# Substitutions in a minibinder against a CENP-V/GFA domain-containing protein

The target is a CENP-V/GFA domain-containing protein from Alphaproteobacteria.

Target sequence: MKGHCHCGAVRWQSDGKVAWSCYCHCADCRRNCAAPVTAFFGLPHESVTWSGDAPRIYRSTDRVERLFCGTCGTQMAYRNADDRVNIHLYTATLEDPSALPPRFHVFHTARLPWLDLQDDLPRFDRTAG

Starting binder sequence: NSEEQKREAYLMQFTIFLGEHGEGMTEEEAREMFFKIAGITPESPLYEELVKEVKKLYEKYKQ

The predicted pose of the binder on its target:
């Protein structure tokens, strides 16, 4: 699978197995992406290869890195020190985002009250713990 | 189906649980604590698959 930023300067590819795909309603992802909701999926850290320009890194906390295109600003990925297995890639960066639909919602209680997605997918208040 | 989607979500949750709480735990301790928090019991759909996949995730975490 492959993806890129809006301008094409930052690109990624992976032959890894998708671990999960979901909607995220949390306030941090909303702020970071300037969007009412986001979608992302997990791939093994070691399976993702970056090409073209290197993504820029915003360290939003000691535990969180947010990768973006330095040319066009597209938010590409999220790395959390608490997830030693998977990097999170934003579904909208996929070459074909329609091929990887979200399969559940996380942080659903943080959703904007005017956003009403009409699906039967499982909804979780947060990740476990 | 919704049971497969729930299983997928539990596996995401477990990887994050390990990062937050897993230091110093055995696989059995981590699995038992997480299953208790998540409400996963032997009667849960796909229980045996969850046990197998959680073990694989724990092994990756410890590497």
């Amino acid at each position: 699978m492959k993806g890129h930023c809006h301008c094409g300067a930052v690109r990624w590819q992976s032959d890894g197995k998708v671990a999960w795909s979901c909607y995220c309603h949390c306030a941090d992802c909303r702020r970071n992406c300037a969007a009412p909701v986001t979608a992302f999926f997990g791939l093994p850290h070691e399976s993702v290869t970056w090409s073209g320009d290197a993504p820029r890194i915003y360290r939003s906390t000691d535990r969180v890195e947010r990768l973006f295109c330095g040319t066009c600003g597209t938010q590409m990925a999220y790395r959390n020190a608490d997830d030693r297995v998977n990097i999170h890639l934003y579904t909208a960066t996929l070459e074909d985002p329609s091929a990887l639909p979200p399969r559940f919602h996380v942080f659903h209680t943080a959703r904007l009250p005017w956003l009403d997605l009409q699906d039967d997918l499982p909804r979780f208040d947060r990740t476990a713990g | 189906n919704s049971e497969e989607q729930k299983r997928e979500a539990y596996l995401m949750q477990f990887t994050i649980f390990l990062g937050e709480h897993g230091e110093g735990m055995t696989e059995e301790e981590a699995r038992e604590m997480f299953f208790k928090i998540a409400g996963i019991t032997p009667e849960s759909p796909l229980y045996e698959e969850l046990v197998k996949e959680v073990k694989k995730l724990y092994e990756k975490y410890k590497q």

Every gain, loss or lack of change described here is a computed estimate rather than a measurement, as is every structure.

## 1. Y61W

What happens when Tyr61, in the binder's third helix, becomes tryptophan?

The mutant ranks better than the starting design. Tyr61 rests against the target's Arg84, and Trp61 keeps that partner. The larger indole ring probably offers more surface to the arginine's long chain and flat, charged tip. Y61W is carried forward into the running best.

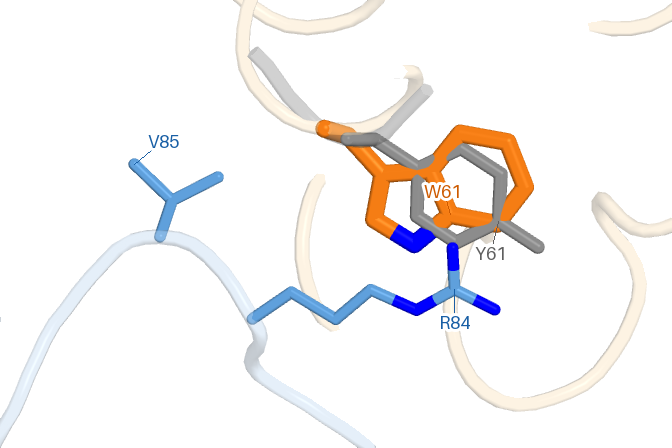
Y61W beside the target's Arg84 and Val85, with the old side chain in gray, the new one in orange and target residues in blue. Here and below, any dashes link polar atoms that lie close in one sampled model; the text goes by what most predictions agree on, which may be fewer bonds.

## 2. I16F

How does the binder fare with phenylalanine in place of Ile16, in its first helix?

It ranks about the same, so Ile16 stays. The isoleucine only grazes the target's Asp82, whereas the ring lies against Asn80, Asp82, Asp83 and His88. The binder's Trp61 also gains a backbone hydrogen bond to the target's Arg84. The ring's neighbors are polar, and shielding them from water may cost as much as the added contact returns.

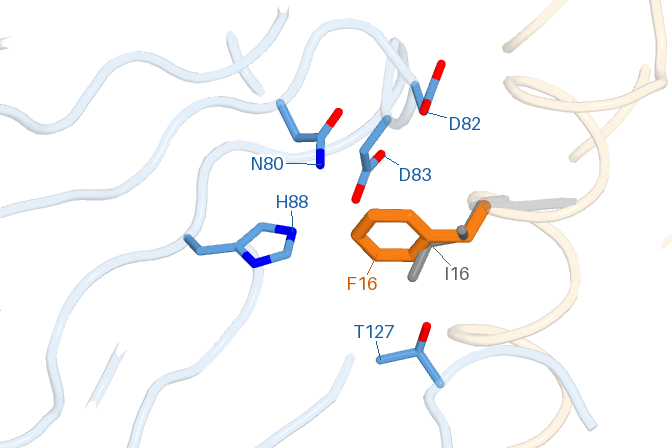
I16F with the target's Asn80, Asp82, Asp83, His88 and Thr127.

## 3. E23W

What is the effect of replacing Glu23, in a binder loop, with tryptophan?

The substitution is computed to be strongly unfavorable and is dropped. Glu23 forms a salt bridge with the target's Arg84. Tryptophan still touches that arginine but cannot pair with its charge, which likely accounts for the decline. A new contact between the binder's Trp61 and the target's Val85 does not make up for it.

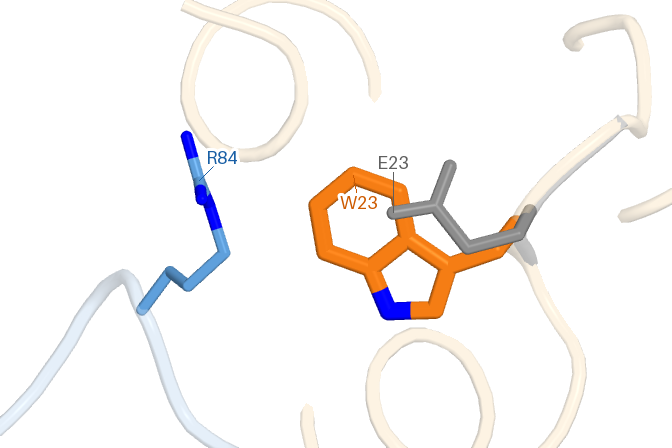
E23W with the target's Arg84.

## 4. E8S

What follows when Glu8, in the binder's first helix, is shortened to serine?

The mutant ranks far worse, and Glu8 is kept. The glutamate lies against the target's Trp20, Arg103 and Phe104, hydrogen-bonds to the backbone of Ser21 and forms a salt bridge with Arg103. The mutant cannot be placed reliably on the target, so its contacts are unknown. Serine presumably lacks the reach and charge to maintain this network.

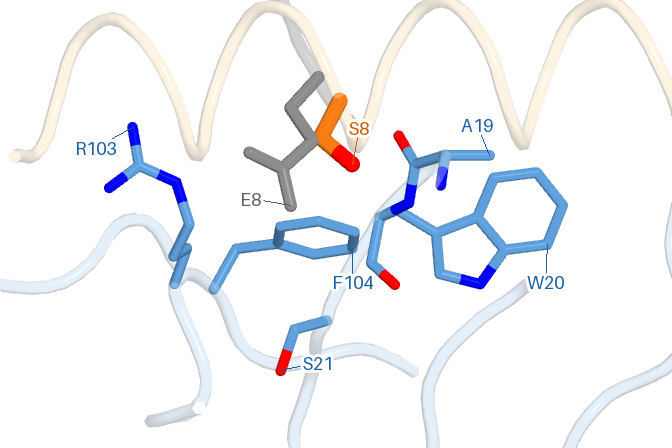
E8S laid onto the earlier design's pose, with the target's Ala19, Trp20, Ser21, Arg103 and Phe104.

## 5. Q5F

How does phenylalanine compare with Gln5, near the start of the binder's first helix?

The change is computed to be roughly neutral and is not adopted. Gln5 contacts the target's Arg103 and Pro122, and the ring adds Leu121. Meanwhile, the binder's Glu8 loses touch with the target's Phe104, so the gain and the loss may cancel.

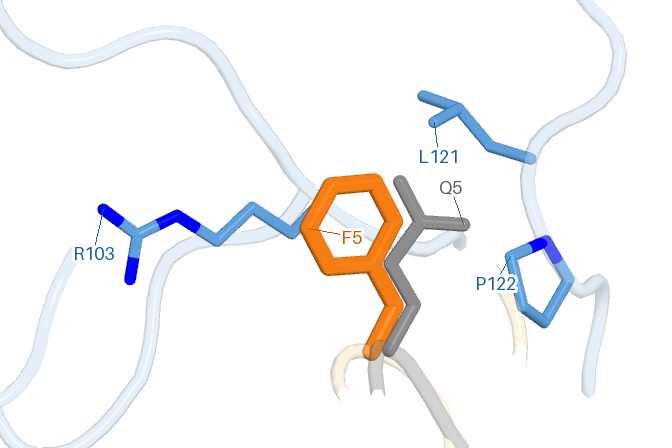
Q5F with the target's Arg103, Leu121 and Pro122.

## 6. E20R

What does reversing a charge do, when Glu20 in the binder's first helix becomes arginine?

It is predicted to improve binding. Glu20 sits against the target's Asp82, bringing negative charges close together. Arg20 keeps the contact and forms a salt bridge with that aspartate, so the benefit plausibly comes from turning repulsion into attraction. E20R joins Y61W in the running best.

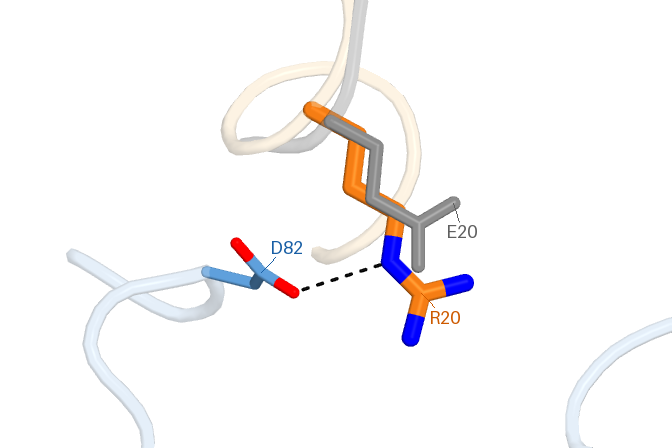
E20R with the target's Asp82.

## 7. L57E

How does the design respond to glutamate in place of Leu57, in the binder's third helix?

This mutant ranks worse and is set aside. Leu57 only brushes the target's Val85, and Glu57 makes no lasting contact with the target. However, the binder's nearby Lys60 loses both its salt bridge to the target's Glu46 and its contact with Val85. The new carboxylate may draw the lysine away, or removing the leucine may shift the helix.

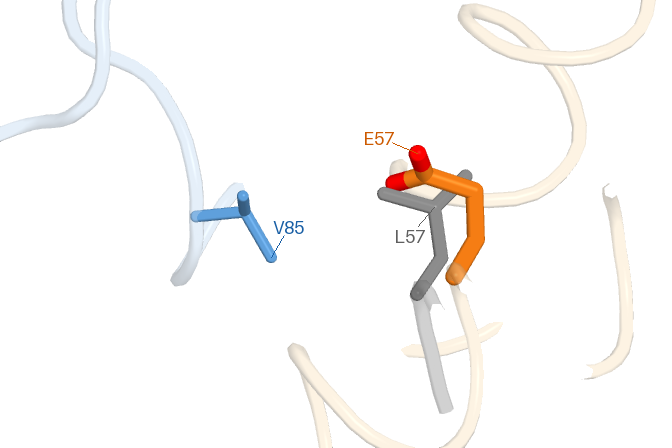
L57E with the target's Val85.

## 8. Q13F

What comes of exchanging Gln13, midway along the binder's first helix, for phenylalanine?

The exchange is computed to be favorable. Gln13 touches the target's Thr127 and Ala128, and Phe13 retains these while reaching Val106 and Phe124. Those nonpolar side chains probably suit an aromatic ring better than the polar ones it meets from binder position 16. The running best now carries Y61W, E20R and Q13F.

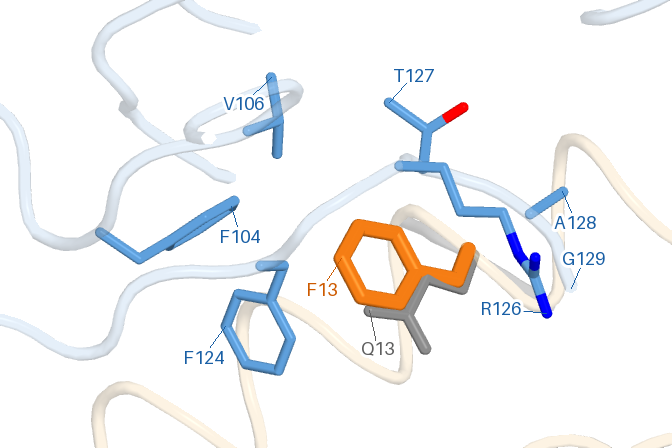
Q13F with the target's Phe104, Val106, Phe124, Arg126, Thr127, Ala128 and Gly129.

## 9. E8L

What happens if the binder's Glu8 becomes leucine?

The substitution is predicted to impair binding severely and is rejected. Leu8 still touches the target's Arg103, but the salt bridge, the hydrogen bond to Ser21 and the contacts with Trp20 and Phe104 are gone. Elsewhere, binder Met12 gains contact with target Phe40, while binder Lys6 parts from target Phe124. Since neither a small polar residue nor a larger hydrophobic one can stand in, the position seems to depend on a carboxylate with enough reach.

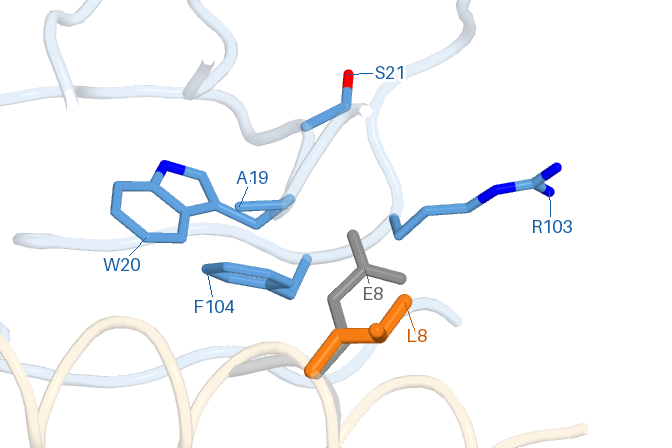
E8L with the target's Ala19, Trp20, Ser21, Arg103 and Phe104.

## 10. K62R

How does arginine compare with Lys62, at the end of the binder's third helix?

The ranking is essentially unchanged, and Lys62 remains. The lysine has no consistent partner on the target, and arginine makes only glancing contact with the target's Arg84. The binder's Met12 also picks up the target's Phe40. A swap that preserves charge at the edge of the interface probably has little to alter.

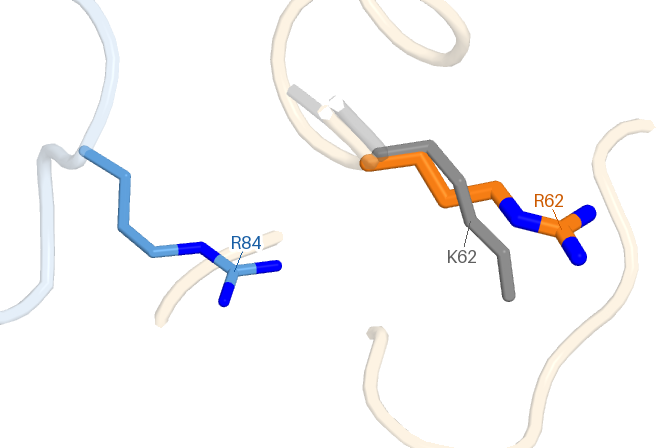
K62R with the target's Arg84.

## 11. M12I

What results from trading Met12, in the binder's first helix, for isoleucine?

The mutant ranks far worse, so methionine is retained. Met12 nestles against the target's Trp20, Cys22 and Phe104, whereas the isoleucine mutant yields no trustworthy model of the complex. Both residues are hydrophobic, which points to shape: a long, flexible side chain may fit where a shorter one, branched next to the backbone, cannot.

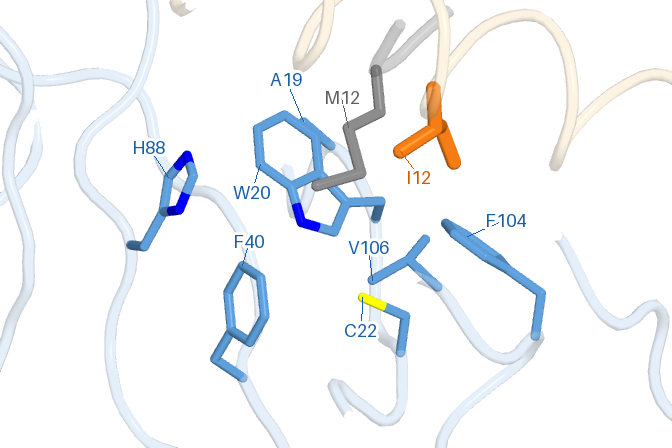
M12I with the target's Ala19, Trp20, Cys22, Phe40, His88, Phe104 and Val106.

## 12. R20L

How does the binder fare when its Arg20 becomes leucine?

The change is computed to be highly unfavorable, and Arg20 stays. Leucine cannot form arginine's salt bridge with the target's Asp82, and the mutant's placement is uncertain. The lost bridge may not be the whole explanation, because earlier designs settle on the target even with glutamate here. A nonpolar side chain may be especially ill suited to this polar spot.

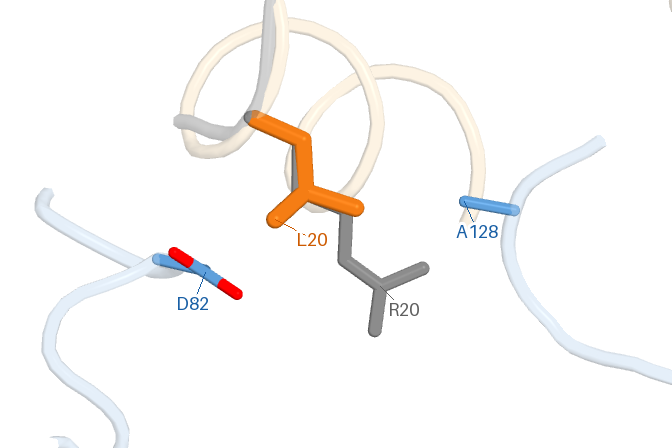
R20L laid onto the earlier design's pose, with the target's Asp82 and Ala128.

## 13. A9S

What is the effect of changing Ala9, in the binder's first helix, to serine?

Serine is predicted to impair binding greatly and is not kept. The methyl group of Ala9 sits against the target's Phe104 and Phe124, and no dependable arrangement emerges for the mutant. A hydroxyl beside these rings would probably lack a good hydrogen-bond partner, and serine also favors helices less than alanine does.

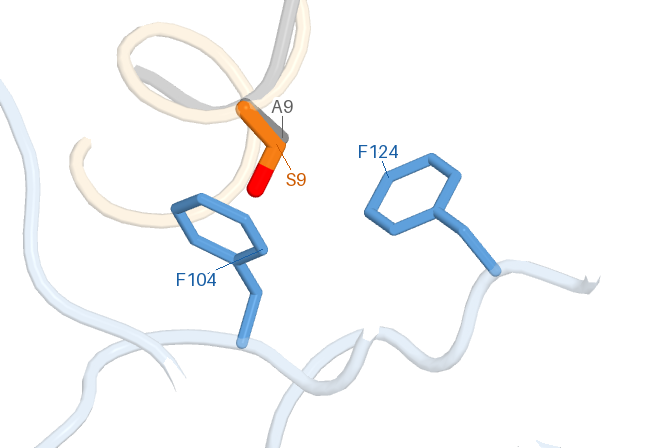
A9S laid onto the earlier design's pose, with the target's Phe104 and Phe124.

## 14. E23W

What does tryptophan in place of the binder's Glu23 do now that Arg20 and Phe13 are present?

It again ranks far worse and is discarded. The substitution removes the charge that pairs with the target's Arg84, and this time the complex cannot be modelled with any assurance. The gains elsewhere do not appear to make this salt bridge dispensable.

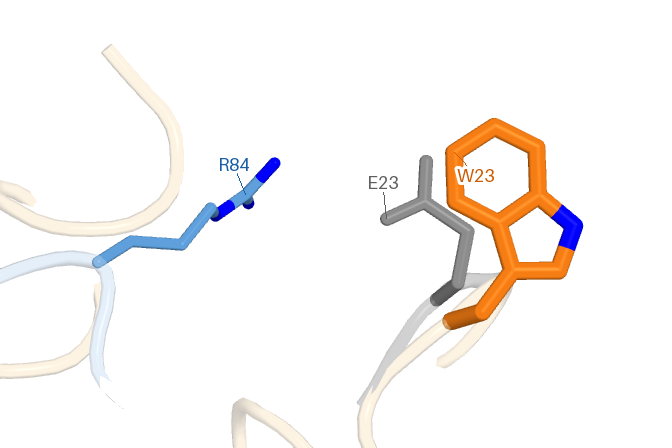
E23W laid onto the earlier design's pose, with the target's Arg84.

## 15. A9L

How does the larger, nonpolar leucine compare with the binder's Ala9?

It is computed to be very unfavorable, leaving the running best as it is. Leu9 still contacts the target's Phe104 and Phe124, but its surroundings rearrange. Binder Glu8 loses its hydrogen bond to target Ser21, and binder Lys6 and Met12 lose target Pro122 and Cys22, respectively.

In exchange, binder Gln5 hydrogen-bonds to the backbone of target Arg103, while binder Met12 and Phe13 reach target Phe40 and Arg126, respectively. The extra bulk likely pushes the helix into a poorer fit despite these new contacts.

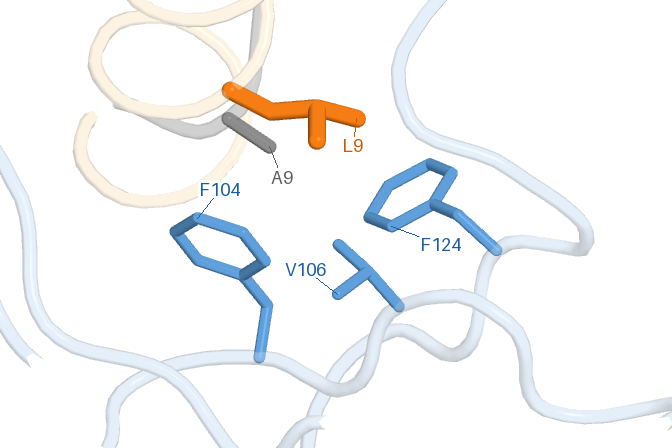
A9L with the target's Phe104, Val106 and Phe124.

## 16. A9I

What happens when the binder's Ala9 becomes isoleucine?

The mutant ranks far worse, and alanine stays. Where Ala9 fits against the target's Phe104 and Phe124, isoleucine leaves the binder's position unresolved. Together with the serine and leucine mutants, this suggests that the site calls for a side chain that is both small and nonpolar.

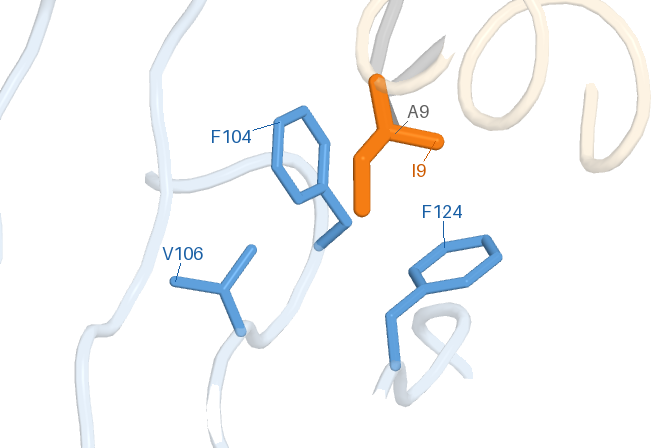
A9I with the target's Phe104, Val106 and Phe124.

## What the predictions favor

The best design overall carries Q13F, E20R and Y61W. It ranks far better than the starting design, and its interface is predicted with confidence.

Final binder sequence: NSEEQKREAYLMFFTIFLGRHGEGMTEEEAREMFFKIAGITPESPLYEELVKEVKKLYEKWKQ

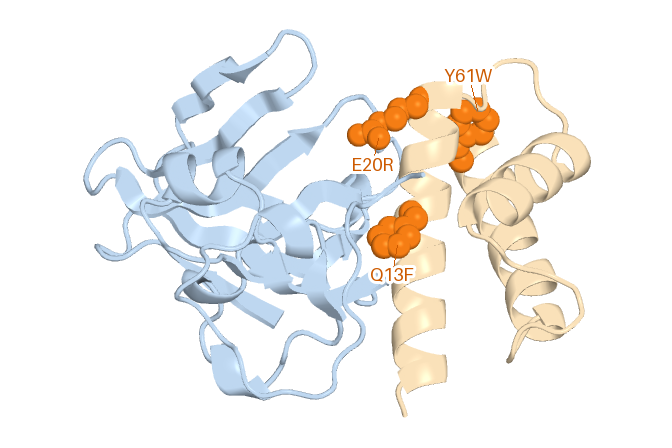
The whole final complex, with the target in pale blue, the binder in pale orange and the side chains that differ from the start as orange spheres.

The binder's first helix carries most of the modelled interface. The predictions favor glutamate at position 8, for the target's Arg103 and the backbone of Ser21, and alanine at 9, against the target's Phe104 and Phe124. They also favor a flexible methionine at 12, for the target's Trp20, Cys22 and Phe104, and an aromatic ring at 13 that reaches its Val106 and Phe124.

Beyond this patch, they favor complementary charges: binder Arg20 with target Asp82, binder Glu23 with target Arg84 and, on less direct evidence, binder Lys60 with target Glu46. A broad tryptophan ring at binder position 61 suits the target's Arg84 and Val85.

The predictions argue against removing the charge at binder positions 8, 20 or 23, adding bulk or polarity at 9, putting isoleucine at 12 or introducing glutamate at 57. Phenylalanine at 5 or 16 and arginine at 62 bring no clear computed benefit, so added contact alone is a poor guide to a better design.